The target is an HTH hxlR-type domain-containing protein from Bacillales.

Target sequence: MNSPYSQKIVQPDISLTICGYSKVLEIVSNKWTGLVIYAMEDGIIRYGDMRRRIEGISKKMLTQTLRQLERDGLVNRKITPAVPPIVEYSLSGLGESLLVPMKALNQWTKENYSQVELARENYDRINSGE

Starting antibody Fv: VH: EVQLVESGGGLVQPGGSLRLSCAASGFTFSKYEMNWVRQAPGKGLEWVSWISEGGDKTYYADSVKGRFTISRDNAKNSLSLQMNSLRDEDTAVYYCARDLEYEFGNTIDVWGQGTTVTVSS VL: DIQMTQSPSSVSASVGDRVTITCRASQGIYDNVAWYQQKPGKAPKFLIYAASSLQSGVPSRFSGSGSGTDFTLTISSLQPEDFATYYCLQDYDDFYTFGGGTKVEIK

Structure prediction before any mutation:
């Protein structure tokens, strides 16, 4: 039985927490995640080589990023028996497939960001007296 | 056989300076990050400093920053620690230590025998 | 800085005893913990890396466990050569930190 004065509350029908899109955005929006993925673009690499190639990354941040990428199935870790053991990282097939949308976004930025800057400058000029 | 041999320890007055050296053998020195670790008499281990393979990056414990300088000469397979403005609390055995790369970072795998620095009047 | 709180500071034990030493990190460090044994007048000896991986040549009576903030070194049946001081090390950060040490003594 509904009160004649009750209003139906419209519930949200767009949610980032319900779909995998929001989870992938968390992965790719991390500054270090993108750089670590690009460091493996050309194939197999070792932990120390990633540290040297990625300017400014700490051990803490590299470790956090690699563990997250391995947990999400984007990175493979290969251990070859030796003294000391040889540990190598590479993108999985899933990780390589993620490079495609990442590179597409980078290409869009190269082609279009000057237009974004122009629009921002025009907006600021029109609104500078406000 | 992997070996690290420290030298240059001795007795020095407060405010003085010493240069420690570490001779490395039995491995490709230029491929490994290196550390200095110290141990005061009757106390625990304290990390002092770290240097990258090429020598272009260094880190220091707060207790020694600005007074100690780590460096390396890959052509001579040697690690050095220049210690300036020494204090009583710098009295310790100083160890040269090599990093080992593993799955998610590096850790210390090889230690030298240590060289003793005594800071006293 | 990441602090490593090691306990107990000492333990008295007999040959054959099971000995347990703990370290607690001030923040989550995954399994980035190493363990070292040091006998008086000697350099430390590398025992365990990655919290639980035994270095080559380390007797199987030594084991490590833990992840996150709480870590344990266990000696399953203490031998005469195991009387020493033991240290944990966090190797997660660019700035290494040792625990305060645990001295294992003859009872």
């Amino acid at each position: 039985m509904n009160s004649p004065y009750s209003q139906k509350i419209v519930q949200p029908d767009i949610s980032l927490t319900i779909c995998g899109y929001s989870k992938v955005l968390e992965i790719v929006s991390n500054k270090w995640t993108g750089l670590v993925i690009y460091a493996m673009e050309d194939g197999i690499i070792r932990y120390g080589d990633m540290r040297r190639r990625i300017e400014g990354i700490s051990k803490k941040m590299l470790t956090q990023t690699l563990r997250q990428l391995e947990r999400d199935g984007l990175v493979n870790r290969k251990i070859t028996p030796a003294v000391p053991p040889i540990v190598e990282y590479s993108l999985s097939g899933l990780g390589e497939s993620l490079l495609v949308p990442m590179k597409a976004l980078n290409q869009w930025t190269k082609e279009n960001y000057s237009q974004v800057e122009l629009a921002r400058e025009n907006y600021d000029r029109i609104n500078s007296g406000e | 056989e992997v070996q690290l041999v420290e030298s240059g320890g001795g007795l020095v007055q407060p405010g003085g300076s010493l240069r420690l050296s570490c001779a490395a053998s039995g491995f490709t020195f230029s491929k490994y990050e290196m550390n200095w670790v110290r141990q005061a008499p009757g106390k625990g281990l304290e990390w002092v400093s770290w240097i990258s393979e090429g020598g272009d990056k260094t880190y220091y414990a707060d207790s020694v920053k600005g007074r100690f300088t780590i460096s390396r000469d890959n052509a001579k397979n040697s690690l050095s620690l220049q210690m300036n403005s020494l204090r009583d609390e710098d009295t310790a055995v100083y160890y040269c230590a090599r990093d080992l790369e593993y799955e998610f970072g590096n850790t210390i795998d090889v230690w030298g025998q240590g060289t003793t620095v005594t800071v006293s009047s | 800085d990441i602090q490593m709180t090691q306990s107990p500071s000492s333990v008295s034990a007999s040959v054959g005893d099971r000995v347990t030493i703990t370290c607690r990190a001030s923040q989550g460090i995954y399994d980035n913990v190493a363990w070292y044994q040091q006998k008086p007048g000697k350099a430390p000896k590398f025992l365990i890396y990655a919290a639980s991986s035994l270095q080559s040549g380390v007797p199987s009576r030594f084991s490590g466990s833990g992840s996150g903030t709480d870590f344990t070194l266990t000696i399953s049946s203490l031998q005469p050569e195991d009387f020493a001081t033991y240290y944990c090390l966090q190797d997660y950060d660019d700035f290494y930190t040792f625990g305060g040490g645990t001295k294992v003594e003859i009872k």

Every structure and binding outcome we look at is a computed prediction, and none has been measured at the bench.

## Mutant 1: three changes together

We begin with H:E103→W, H:F104→M and L:Y30→E. H: and L: mark the antibody's heavy and light chains, each numbered sequentially, and target residues have no prefix. H:E103 forms a salt bridge with R77, H:F104 rests against T63, L66, R67 and R77, and L:Y30 lies on Q64 and R67.

This mutant is predicted to bind more weakly than the starting design, which remains the running best. It has no reliable modelled placement, and we cannot assign the loss to any one change.

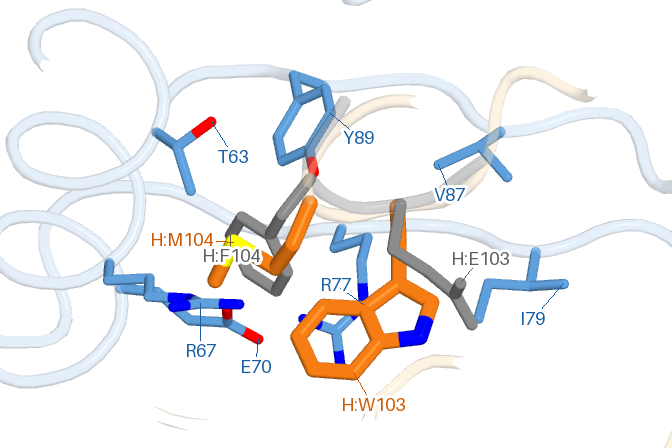
H:F104→M and H:E103→W near T63, R67, R77 and Y89, with old side chains in gray, new ones in orange and target residues in blue. Dashes in these pictures mark polar contacts in a single prediction; the text goes by what most predictions agree on, which may be fewer bonds.

## Mutant 2: H:K57→E

Next we reverse a charge in CDR-H2, where H:K57 only grazes the target's I57.

The modelled interaction gets weaker, and the antibody's position becomes uncertain. You might expect an acid to suit such a basic surface, and the contacts do not explain why this one doesn't.

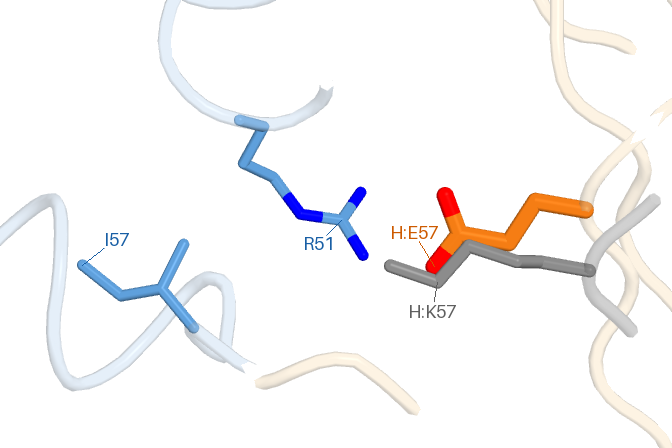
H:K57→E beside the target's R51 and I57.

## Mutant 3: H:N106→F

In CDR-H3, H:N106 makes only glancing contact with Y47, R51 and K59. Here it becomes phenylalanine.

Predicted affinity is higher, and this becomes the running best. The ring settles against Y47 and G48, probably covering surface that the small, polar asparagine leaves open. Nearby, H:E101 gains a hydrogen bond to the G48 backbone and H:F104 reaches Y89. In exchange, H:E103 draws away from R77 and I79, and L:Q27 loses its hydrogen bond to K60.

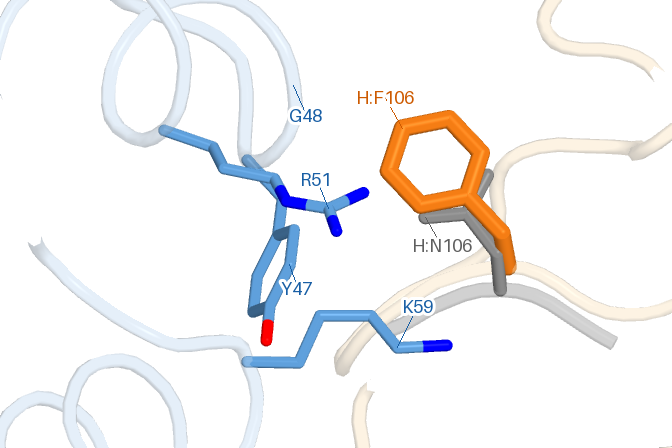
H:N106→F among Y47, G48, R51 and K59.

## Mutant 4: L:Y30→E

Now take the CDR-L1 change on its own. In the running best, L:Y30 leans against T63 and R67.

The glutamate comes out far behind in the prediction, with no dependable complex to inspect. An acid could in principle pair with R67, but this spot seems to need the broad face of a ring.

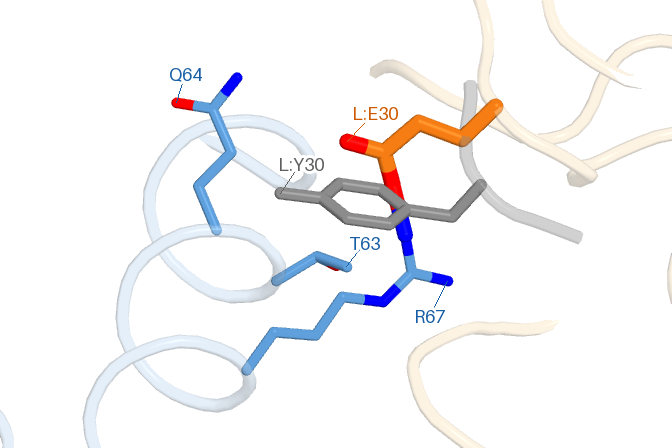
L:Y30→E alongside T63, Q64 and R67.

## Mutant 5: H:F104→G

What happens if we remove a side chain altogether? H:F104, in CDR-H3, contacts T63, R67, R77 and Y89, and its backbone hydrogen-bonds to T63.

The change is predicted to be damaging. Glycine merely skims Y47, T63 and Y89, while H:E101 loses its salt bridge to R46 and H:D103's predecessor, H:E103, loses its backbone bond to Y89. The ring probably both fills space and steadies the loop.

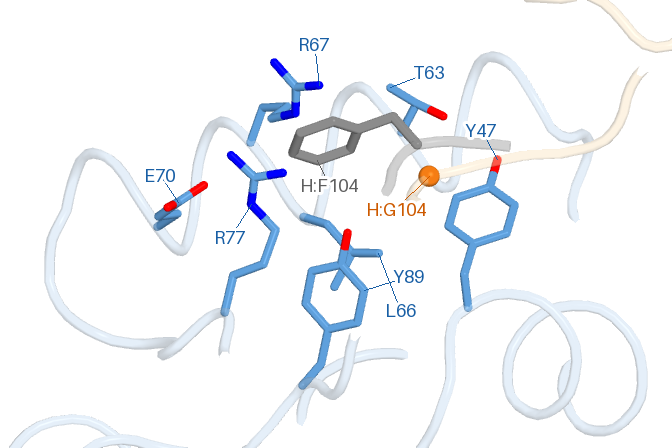
H:F104→G facing T63, L66, R67, R77 and Y89.

## Mutant 6: H:E101→Q

In the same loop, H:E101 makes a salt bridge with R46 and hydrogen bonds to the backbone of Y47 and G48. Glutamine keeps its shape and removes its charge.

Predicted affinity is much lower, and no trustworthy binding arrangement emerges. The carboxylate is probably what matters, since it can pair with arginine while accepting hydrogen bonds through both oxygens.

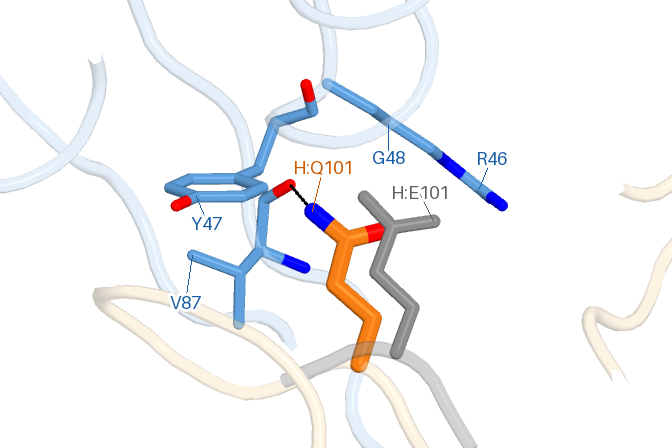
H:E101→Q with R46, Y47, G48 and V87.

## Mutant 7: L:D94→P

Over in CDR-L3, proline replaces L:D94. This aspartate pairs with R51, sits against S58 and K59, and hydrogen-bonds to the K59 backbone.

The modelled interaction gets far weaker, leaving the new contacts unknown. Proline can supply neither the charge nor the side-chain hydrogen bond, and its rigid ring may also distort the loop.

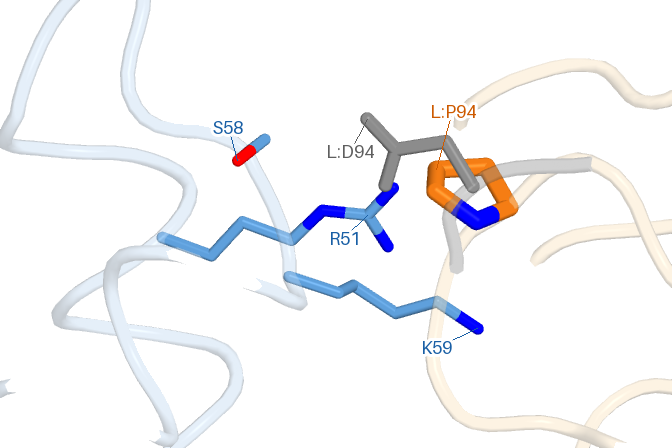
L:D94→P overlaid on the running best's pose, near R51, S58 and K59.

## Mutant 8: H:G105→V

Between the two phenylalanines of CDR-H3 lies H:G105, which just brushes Y47. Valine gives it a branched side chain.

This mutant is predicted to bind much more weakly and cannot be placed with confidence. So faint a contact hardly explains that. The loop may need a backbone shape that glycine adopts easily and valine resists.

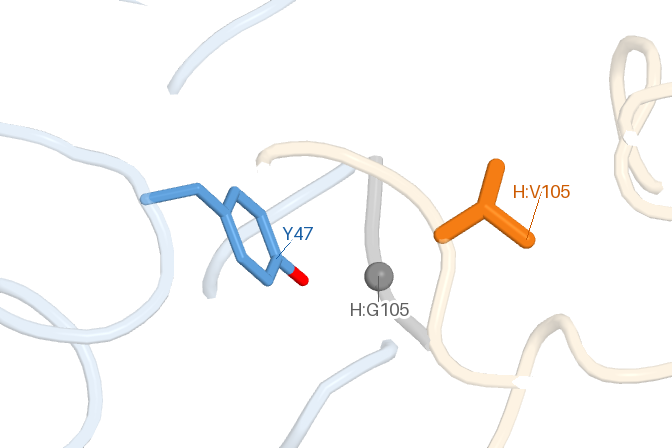
H:G105→V next to Y47.

## Mutant 9: three acidic positions

Here we have H:E33→D, L:D31→T and L:D94→T. H:E33 in CDR-H1 and L:D94 both form salt bridges with R51, while L:D31 in CDR-L1 forms one with R67.

Together they are predicted to be severely damaging, and the bound geometry is unresolved. Shortening one acid and removing two plausibly leaves those arginines short of partners, though we cannot separate the effects.

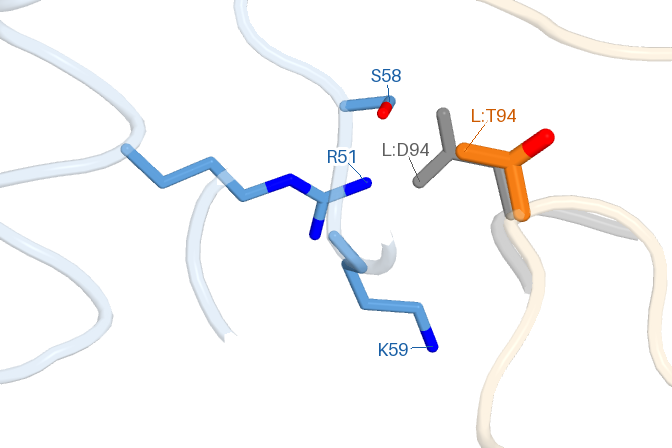
L:D94→T superimposed on the running best's pose, with R51, S58 and K59.

## Mutant 10: H:E103→D

Back in CDR-H3, we shorten an acid by one carbon. In the running best, H:E103 touches V87 and hydrogen-bonds to Y89 through its backbone.

Aspartate comes out ahead in the prediction and joins H:F106 in the running best. It keeps the V87 contact and forms a salt bridge with R77, as glutamate does in the starting design, while H:F104 regains L66. The shorter side chain probably positions the charge better in this version of the loop.

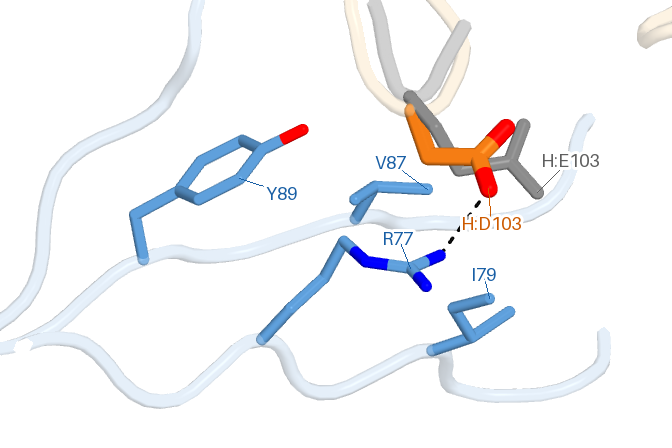
H:E103→D amid R77, I79, V87 and Y89.

## Mutant 11: H:F104→Y

Now we add a hydroxyl to H:F104, whose ring nestles among T63, L66, R67, R77 and Y89.

Predicted affinity is about the same, so the running best keeps phenylalanine. Tyrosine preserves those contacts and adds a hydrogen bond to E70. That bond may only repay the cost of taking the polar groups out of water.

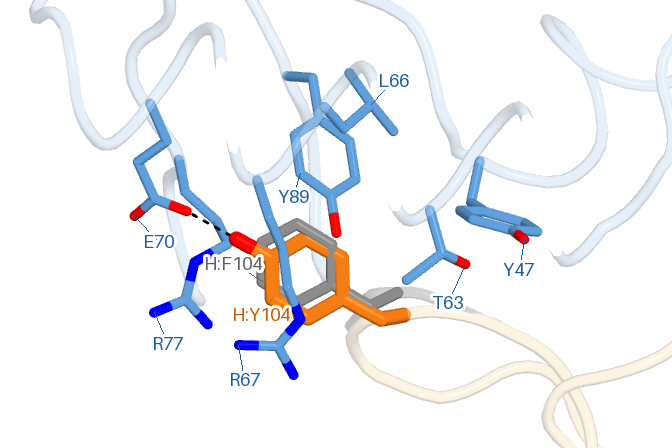
H:F104→Y surrounded by T63, L66, R67, E70, R77 and Y89.

## Mutant 12: H:F106→L

H:F106 covers Y47 and G48. Leucine keeps the position hydrophobic without the ring.

It comes out behind in the prediction. Leucine holds Y47 but loses G48. Elsewhere, H:F104 slips off Y89, and H:E53 loosens against R52 and approaches the like-charged D49. With asparagine also trailing phenylalanine, a large, flat side chain seems the best fit.

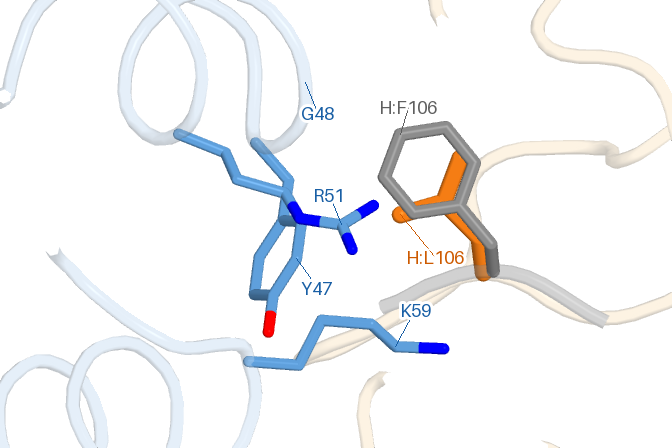
H:F106→L opposite Y47, G48, R51 and K59.

## Mutant 13: three heavy-chain changes

This one combines H:E53→L, H:L100→R and H:F104→Y. H:E53 in CDR-H2 lies along R52 and forms a salt bridge with it, H:L100 in CDR-H3 touches P84, and H:F104 occupies its site between T63 and Y89.

The combination is predicted to bind more tightly, and all three changes enter the running best. H:L53 still lies along R52, H:R100 still meets P84, and H:Y104 hydrogen-bonds to E70. Meanwhile H:E33 switches its salt bridge from R51 to R52, and H:F106 extends to R51 and K59. That rearrangement may underlie the gain, but this mutant cannot tell us which change is responsible.

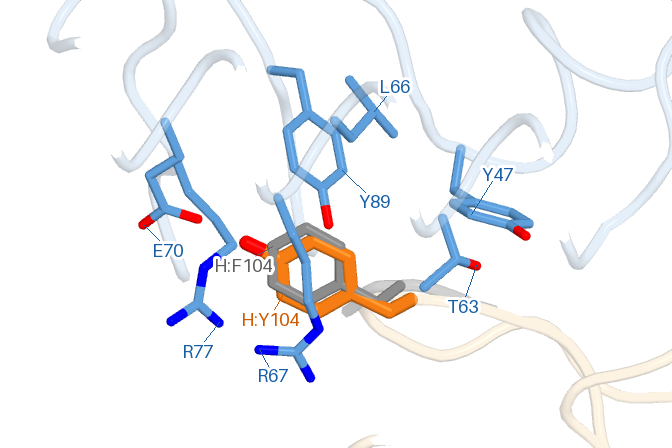
H:F104→Y shown with T63, R67, E70, R77 and Y89.

## Mutant 14: H:G105→A

We return to H:G105, still in faint contact with Y47, and add just a methyl group.

Predicted affinity is lower. Alanine makes no more of Y47 than glycine does, and H:D103 now bonds to Y89 through its side chain instead of its backbone. Together with the larger penalty for valine, this suggests a turn with little tolerance for a side chain.

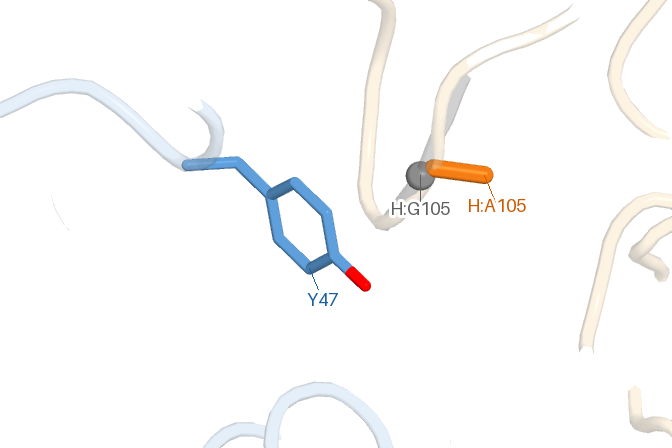
H:G105→A beside Y47.

## Mutant 15: H:R100→L

H:R100 rests against P84, and here it returns to leucine.

The change is predicted to be tolerated, with no clear difference, so the running best keeps arginine. Leucine also contacts P84, although H:F106 loses K59. Arginine therefore seems unnecessary for the gain in mutant 13. Since H:F104→Y alone is also neutral, H:E53→L is the likeliest contributor, though we never see it by itself.

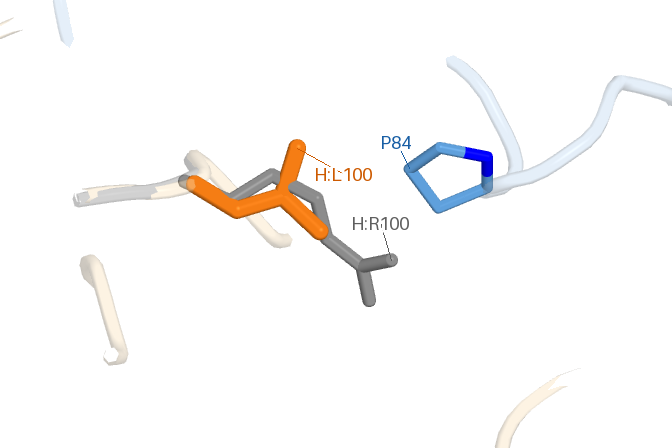
H:R100→L against P84.

## What the predictions favor

The best design overall is mutant 13, which carries H:E53→L, H:L100→R, H:E103→D, H:F104→Y and H:N106→F. It is predicted to bind far more tightly than the starting design, with moderate confidence in the modelled interface.

Its sequence: VH: EVQLVESGGGLVQPGGSLRLSCAASGFTFSKYEMNWVRQAPGKGLEWVSWISLGGDKTYYADSVKGRFTISRDNAKNSLSLQMNSLRDEDTAVYYCARDREYDYGFTIDVWGQGTTVTVSS VL: DIQMTQSPSSVSASVGDRVTITCRASQGIYDNVAWYQQKPGKAPKFLIYAASSLQSGVPSRFSGSGSGTDFTLTISSLQPEDFATYYCLQDYDDFYTFGGGTKVEIK

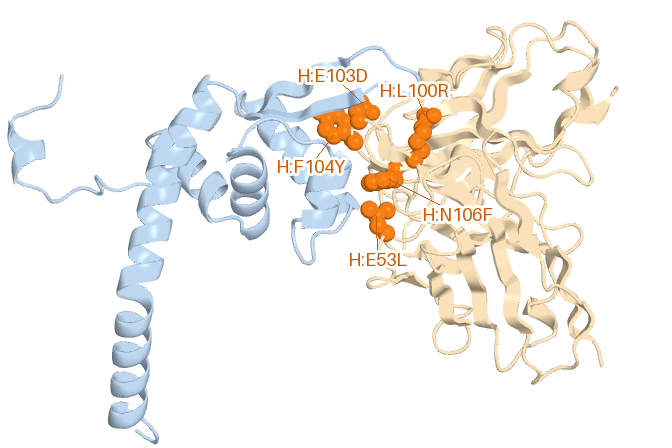
The whole final complex, with the target in pale blue, the antibody in pale orange and side chains that differ from the start as orange spheres.

So what does this target want? Its site is rich in arginine and lysine, and the predictions favor precisely placed acids: glutamate at H:101 for R46, aspartate at H:103 for R77, and aspartate at L:94 for R51 and the K59 backbone. H:E33 and L:D31 add salt bridges, though neither is changed alone.

Around those charges, the predictions favor rings: phenylalanine at H:106 over Y47 and G48, phenylalanine or tyrosine at H:104, and tyrosine at L:30 against R67. They also favor glycine at H:105 and probably leucine at H:53, while H:100 accepts leucine or arginine.

They argue against neutralizing H:E101, putting proline at L:94, removing the rings or crowding the glycine. And as L:30 and H:57 show, an added acid can lower predicted affinity even against a positively charged site.